Student: The target is a DNA-binding PadR family transcriptional regulator from Bacteroidota: MEPNKIIRGSLSTVILQLLQQNGRMYGYEMTKAVKDGSKGKMQITEAALYPALHKLEEAGLLDTDSELVDGRMRKYYKLNRRGKKESALQLSALQESIASLQKIMKYKLKHG

The starting binder is a nanobody: EVQLVESGGGLVQPGGSLRLSCAASGFTFSSYHMSWVRQAPGKGLEWIGRIDTGGSTTYNPSLKSLVTISRDNSKNTLYLQMNSLRAEDTATYYCAREKTGGRPHDYLFDIWGQGTTVTVSS

The two are predicted to dock like this:
């Protein structure tokens, strides 16, 4: 439960990184990748995923296409050039936040 | 017998407009999400858009400005309005019923019409 709250707070970065690492994906693949990559300890719901994908689309960070094969239509997502740049920026910002939090948790107060 | 029958195709001049109809029978039309799909000569199938049971539509982004999907559940009929037609819109147009239980943006079509042909030519 607590890991799922953490991943929600970073969902944009997680989506961008999944697309950066795996290329073209559809929504269910992203949920599976999070679950498999965390060995079942983290999950994202479709209810959280699709609004986040829409927001990233509105921001102009994704290219999307639809494929109709064997009577099935799926919408696929990939990063465009701006999305690749934003993925790197968000990952760096997240890494800096983690490093800062680690410093805070190790900080000792001086008593007078 | 479950059937979808498209109509309204024909020859239209570039820049023209055309409305296609799809008559549904043999099932509870109002309970199913529906889509339009087209196939240009020598090409694969291209999804045009979808209308859910409540009337909300989703479109192929490349076609969004050219098409409008609507439904009249009292007449068991699905419609496709096409505007500003170009030669590249020449295709056979199909309506398709979406199988229940799908995922967002991941639709399986279990019943198809035989199609109606639209030719855009000067």
């Amino acid at each position: 439960m607590e890991p799922n709250k953490i991943i929600r707070g970073s969902l944009s970065t997680v989506i961008l990184q999944l697309l950066q690492q795996n290329g073209r994906m559809y929504g269910y693949e992203m949920t599976k990748a999070v679950k498999d990559g965390s060995k079942g300890k983290m999950q994202i719901t479709e209810a959280a995923l699709y609004p986040a994908l829409h927001k990233l689309e509105e921001a102009g960070l994704l290219d999307t296409d639809s494929e109709l094969v064997d009577g099935r239509m799926r919408k696929y997502y990939k990063l465009n050039r701006r999305g690749k740049k934003e993925s790197a920026l968000q990952l760096s910002a997240l890494q800096e936040s983690i490093a800062s939090l680690q410093k805070i948790m190790k900080y000792k107060l001086k008593h007078g | 017998e479950v059937q979808l029958v498209e109509s309204g195709g024909g020859l239209v001049q570039p820049g023209g407009s055309l409305r296609l109809s799809c008559a549904a029978s043999g099932f509870t039309f109002s309970s199913y999400h529906m889509s339009w799909v087209r196939q240009a000569p020598g090409k694969g199938l291209e999804w045009i858009g979808r209308i859910d049971t409540g009337g909300s539509t989703t479109y192929n982004p490349s076609l969004k400005s050219l098409v409008t999907i609507s439904r009249d559940n009292s007449k068991n009929t699905l419609y496709l309005q096409m505007n500003s037609l170009r030669a590249e819109d020449t295709a056979t147009y199909y309506c398709a019923r979406e199988k229940t239980g799908g995922r967002p943006h991941d639709y399986l079509f279990d019943i198809w019409g035989q199609g109606t042909t639209v030719t855009v030519s000067s």

How does it sit, numbering each chain sequentially?

Tutor: The structures and binding effects here are all computed, so treat them as plausible estimates rather than measurements. The binder's CDR3 loop runs along a target strand, with H105, Y107 and F109 forming backbone hydrogen bonds to target K75, M73 and G71, respectively. Binder D106 makes salt bridges with target R72 and R74, while binder R103 and P104 reach target E46 and Y50 on a helix. Binder framework residues V37 and L45 cover target L68, and W47 meets target M73.

Student: What does T58D/F109L do? Binder T58, in CDR2, has no stable contact, and the F109 ring rests on target L68 and M73.

Tutor: It gives a predicted gain and becomes the running best. D58 has no stable contact either, and L109 keeps only the backbone bond. Binder D106 now touches target Y26, and binder L108 target G71. The loop may settle better, but neither mutation can be credited alone.

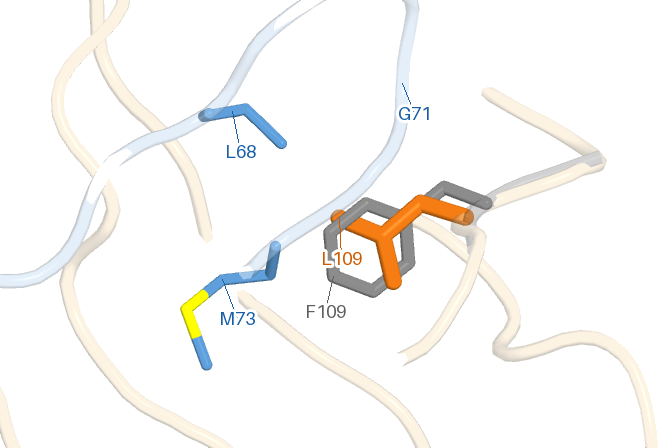
F109L beside target L68, G71 and M73, with the old side chain gray, the new one orange and target residues blue. These views use one predicted model apiece and draw its polar contacts as dashes; the text counts only contacts that most of the models share.

Student: And D106A/L108F? D106 engages target Y26, R72 and R74, while L108 lies against target G71 and R72.

Tutor: A large predicted loss. F108 keeps the leucine's partners, but A106 only grazes the target. Losing the salt bridges is the likeliest cause, though the pair doesn't isolate it.

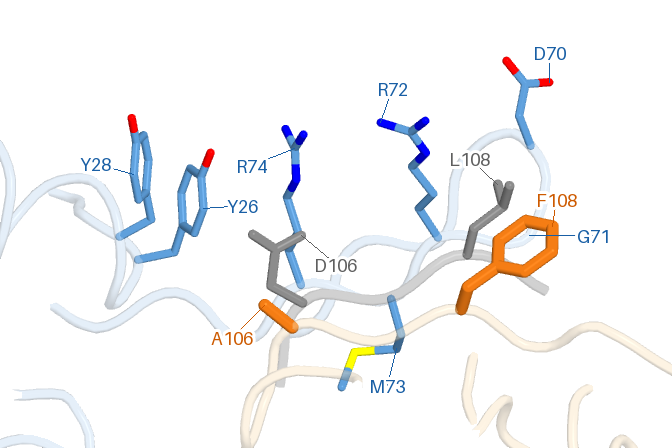
D106A/L108F with target Y26, G71, R72 and R74.

Student: Binder R103 leans on target Y28 and pairs with the charge of target E46. What about R103Q?

Tutor: Predicted binding is essentially unchanged, so the running best stays. Q103 rests against target E46 and Y50, while binder W112 loses contact with target L68. The new packing may offset the missing salt bridge.

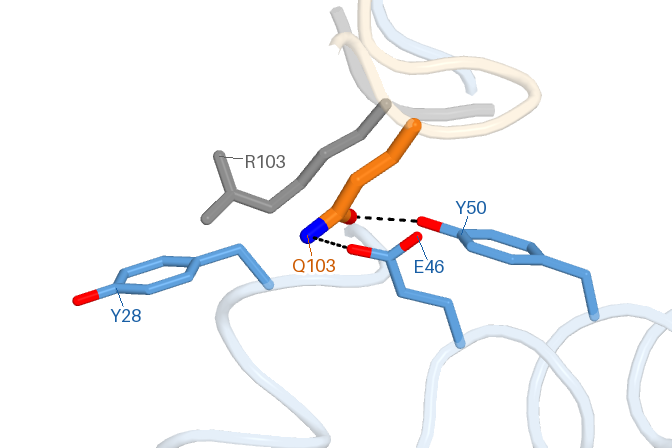
R103Q with target Y28, E46 and Y50.

Student: How does R103N/P104Y/L108N fare? Besides R103 and L108, it replaces P104, which touches target Y50 and hydrogen-bonds to it through the backbone.

Tutor: The predicted loss is large. This mutant has no reliable placement, so I can't describe its contacts. Perhaps replacing the rigid proline and the hydrophobic leucine unsettles the loop.

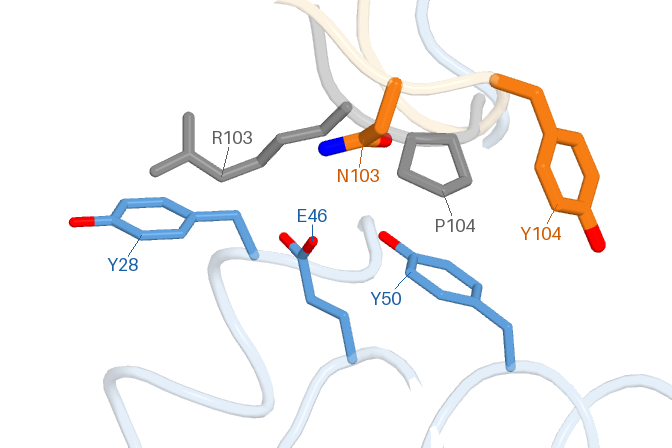
R103N/P104Y laid onto the earlier pose, with target Y28, E46 and Y50.

Student: Take P104L/H105F/Y107H. P104 and H105 share target Y50, H105 also meets target K75, and Y107 lies on target M73.

Tutor: That brings a large predicted loss, with no dependable pose. Neighbouring contacts along the helix and strand change together, so the blame can't be divided.

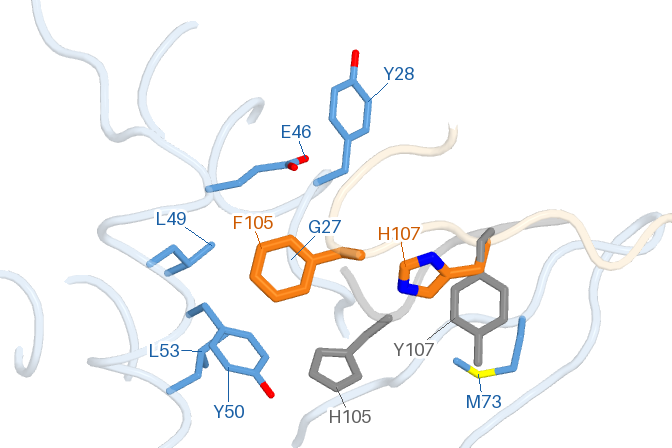
H105F/Y107H with target Y28, E46, Y50 and M73.

Student: What happens with R103G, at the arginine touching target Y28 and E46?

Tutor: A loss is predicted. G103 hardly reaches target E46, and binder P104 loses both its packing and its hydrogen bond with target Y50. Glycine's flexibility may let this turn drift.

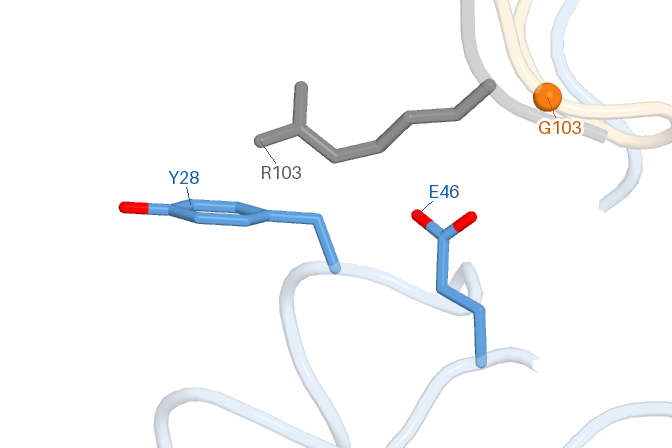
R103G with target Y28 and E46.

Student: And R103G/P104I/H105Q, in the stretch facing target Y28, E46, Y50 and K75?

Tutor: Here the predicted loss is large and the placement uncertain. Since R103G alone costs less, the mutations at 104 and 105 probably add damage, separately or together.

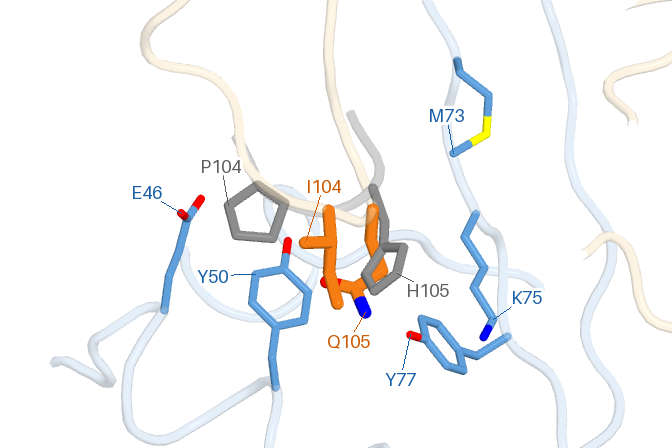
P104I/H105Q with target E46, Y50, K75 and Y77.

Student: Binder G102 has no lasting target contact. What does G102P do?

Tutor: It produces a predicted loss. Proline finds no partner either, and binder P104 loses its hydrogen bond to target Y50. Proline restricts the backbone, which may distort the neighbouring turn.

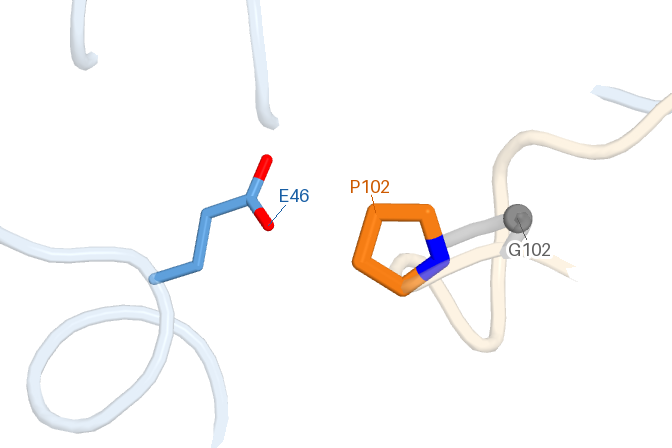
G102P near target E46, with the old binder laid onto the new pose.

Student: How about Y107R/L108T, where the old residues lie along target G71, R72 and M73?

Tutor: This mutant shows a large predicted loss and can't be placed with confidence. It may give up useful hydrophobic packing while adding positive charge beside an already basic strand.

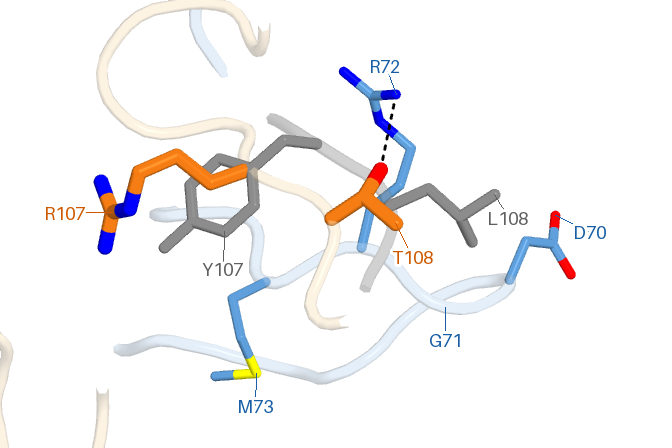
Y107R/L108T with target D70, G71, R72 and M73.

Student: R103Y/D106R/L109V changes the partners of target E46, R72 and R74, and the residue bonded to target G71. What follows?

Tutor: A large predicted loss, with no trustworthy pose to inspect. Repulsion between binder R106 and the target arginines is plausible, but the other mutations could contribute.

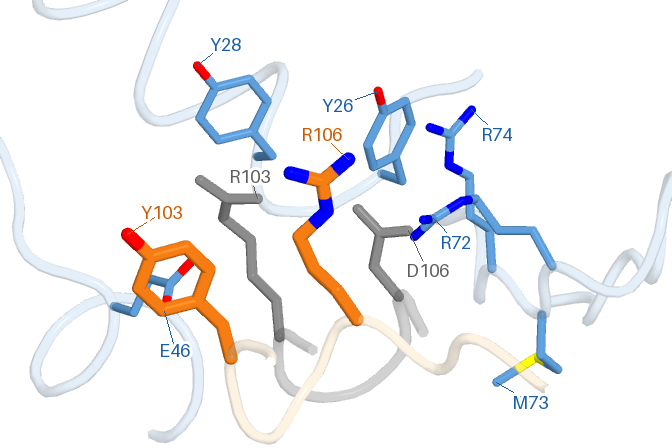
R103Y/D106R laid onto the earlier pose, with target Y28, E46, R72 and R74.

Student: What about H105E? The histidine sits against target Y50 and K75.

Tutor: That is a predicted gain, and the new running best. E105 keeps those contacts and the backbone bond, touches target Y77, and hydrogen-bonds to target H54 and Y77. Binder R103 loses its packing against target E46 but keeps the salt bridge. A carboxylate seems to suit this cluster of hydrogen-bond donors beside a lysine.

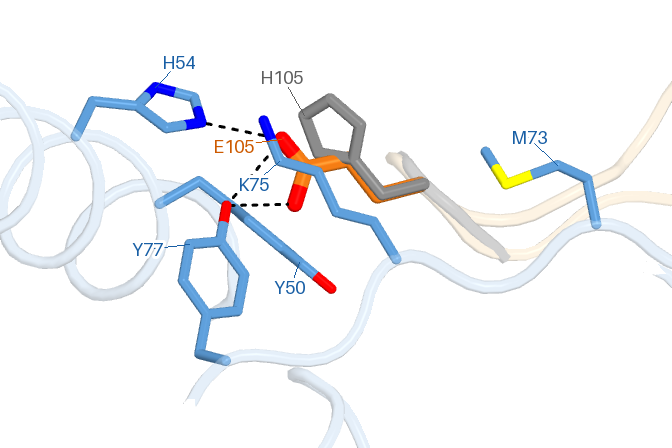
H105E with target Y50, H54, K75 and Y77.

Student: And T100G/E105Y? Binder T100 has no stable contact, while E105 holds those bonds to target H54 and Y77.

Tutor: The pair comes out as a predicted loss. G100 makes no stable contact, and Y105 keeps target Y50 and K75 but loses H54 and Y77. Those missing bonds probably matter, though glycine could also loosen the loop.

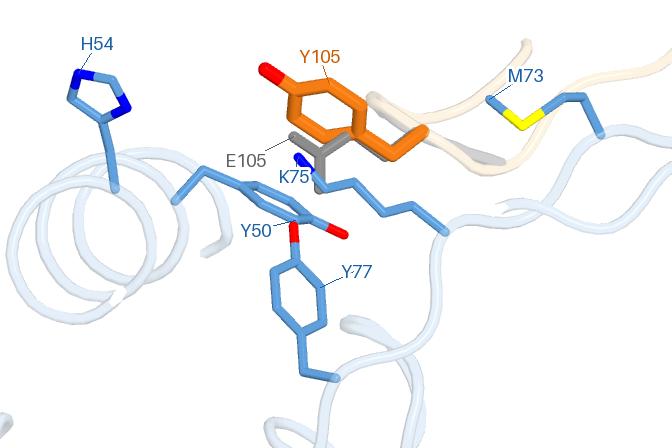
E105Y with target Y50, H54, K75 and Y77.

Student: Consider D106V/Y107I, at the residues bridging target R72 and R74 and covering target M73.

Tutor: The prediction is a large loss, without a settled pose. Valine cannot form salt bridges, and adjacent beta-branched side chains may fit poorly here.

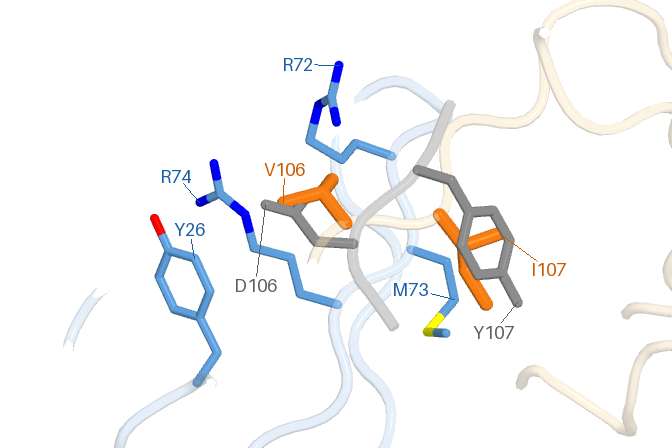
D106V/Y107I laid onto the earlier pose, with target Y26, R72, M73 and R74.

Student: What does P104D do, at the proline resting on target Y50?

Tutor: It leads to a predicted loss. D104 has no lasting contact, although binder R103 regains packing against target E46. Proline probably supplies both the turn's shape and a nonpolar face for the tyrosine ring.

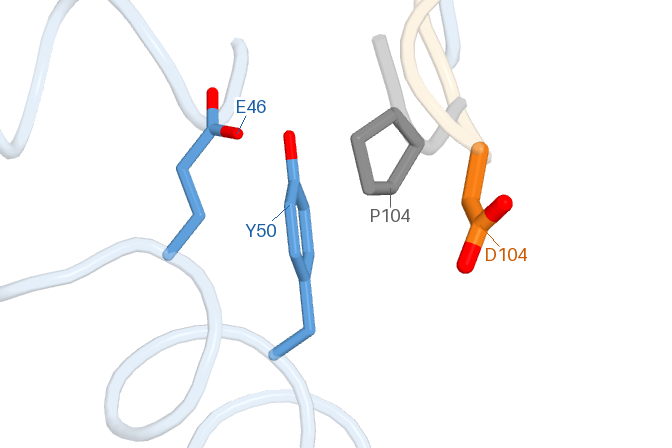
P104D with target E46 and Y50.

Student: And R103S? In the running best, the arginine still touches target Y28 and bridges to target E46.

Tutor: A predicted loss. S103 only brushes target E46 and Y50, and binder P104 loses its hold on that tyrosine, as with R103G. With these neighbours, a short side chain seems to support the turn poorly.

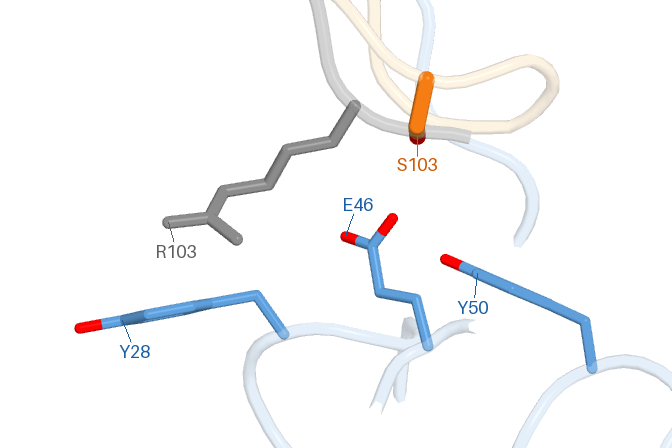
R103S with target Y28, E46 and Y50.

Student: How does D106W/L109S do? D106 touches target Y26 and pairs with target R72 and R74, while the L109 backbone bonds to target G71.

Tutor: A large loss is predicted, and the pose is too uncertain to read. Tryptophan removes the negative charge and may crowd the site. That fits the other mutants at 106, although each also changes another position.

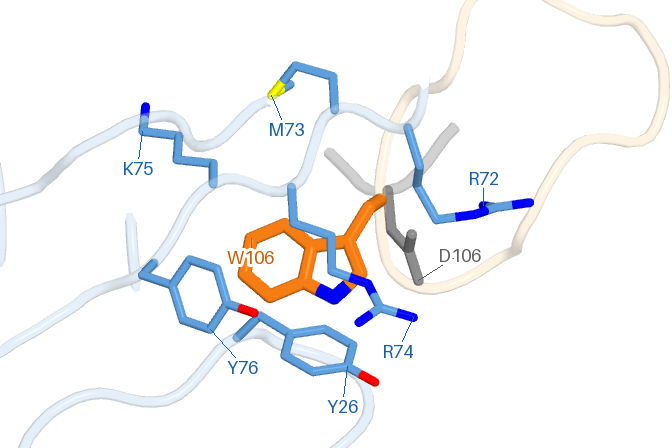
D106W laid onto the earlier pose, with target Y26, R72, M73 and R74.

Student: What of T100R/R103S/E105D? T100 has no stable partner, R103 meets target Y28 and E46, and E105 meets target Y50, H54, K75 and Y77.

Tutor: Together they give a predicted gain and become the running best. R100 makes no stable contact. S103 now hydrogen-bonds to target E46 and rests on Y50. D105 keeps the glutamate's packing and backbone bond, but its other hydrogen bonds go to target Y50 and the backbone of target G27.

Meanwhile, binder P104 loses its bond to target Y50, binder D106 loses packing against target R74, and binder D58 comes near the like charge of target E57. Since R103S alone is a predicted loss, context matters. The shorter aspartate may draw the turn within serine's reach of the helix, but no mutant isolates that effect.

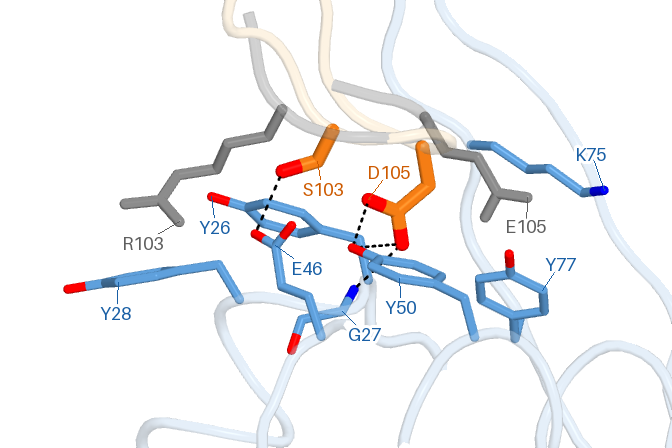
R103S/E105D with target G27, E46, Y50, K75 and Y77.

Student: Which design is best overall?

Tutor: That last mutant, a large predicted gain over the start with a confidently modelled interface. It carries T58D/T100R/R103S/H105D/F109L: EVQLVESGGGLVQPGGSLRLSCAASGFTFSSYHMSWVRQAPGKGLEWIGRIDTGGSTDYNPSLKSLVTISRDNSKNTLYLQMNSLRAEDTATYYCAREKRGGSPDDYLLDIWGQGTTVTVSS

In this complex, binder D58 also forms a salt bridge with target K75, and binder L109 touches target M73.

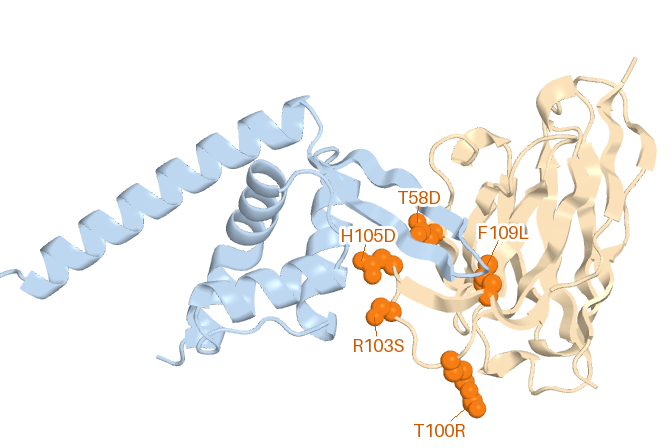
The whole final complex, with the target pale blue, the binder pale orange and the side chains that differ from the start as orange spheres.

Student: So what does this target want from a binder?

Tutor: The predictions favor a CDR3 whose backbone pairs with target G71, M73 and K75, with hydrophobic framework residues covering target L68 and M73. They favor an acidic side chain at binder position 105, beside target Y50, K75 and Y77, and proline at 104 against target Y50. Aspartate at 106, facing the target arginines, tyrosine at 107 and leucine at 108 look worth keeping, though that evidence comes from combined mutations. Position 103 does best when it reaches target E46, with arginine, glutamine or, alongside R100 and D105, serine.

The changes to avoid are proline at 102, glycine at 103, aspartate at 104, and combinations that remove the charge at 106 or replace the packing residues at 107 and 108.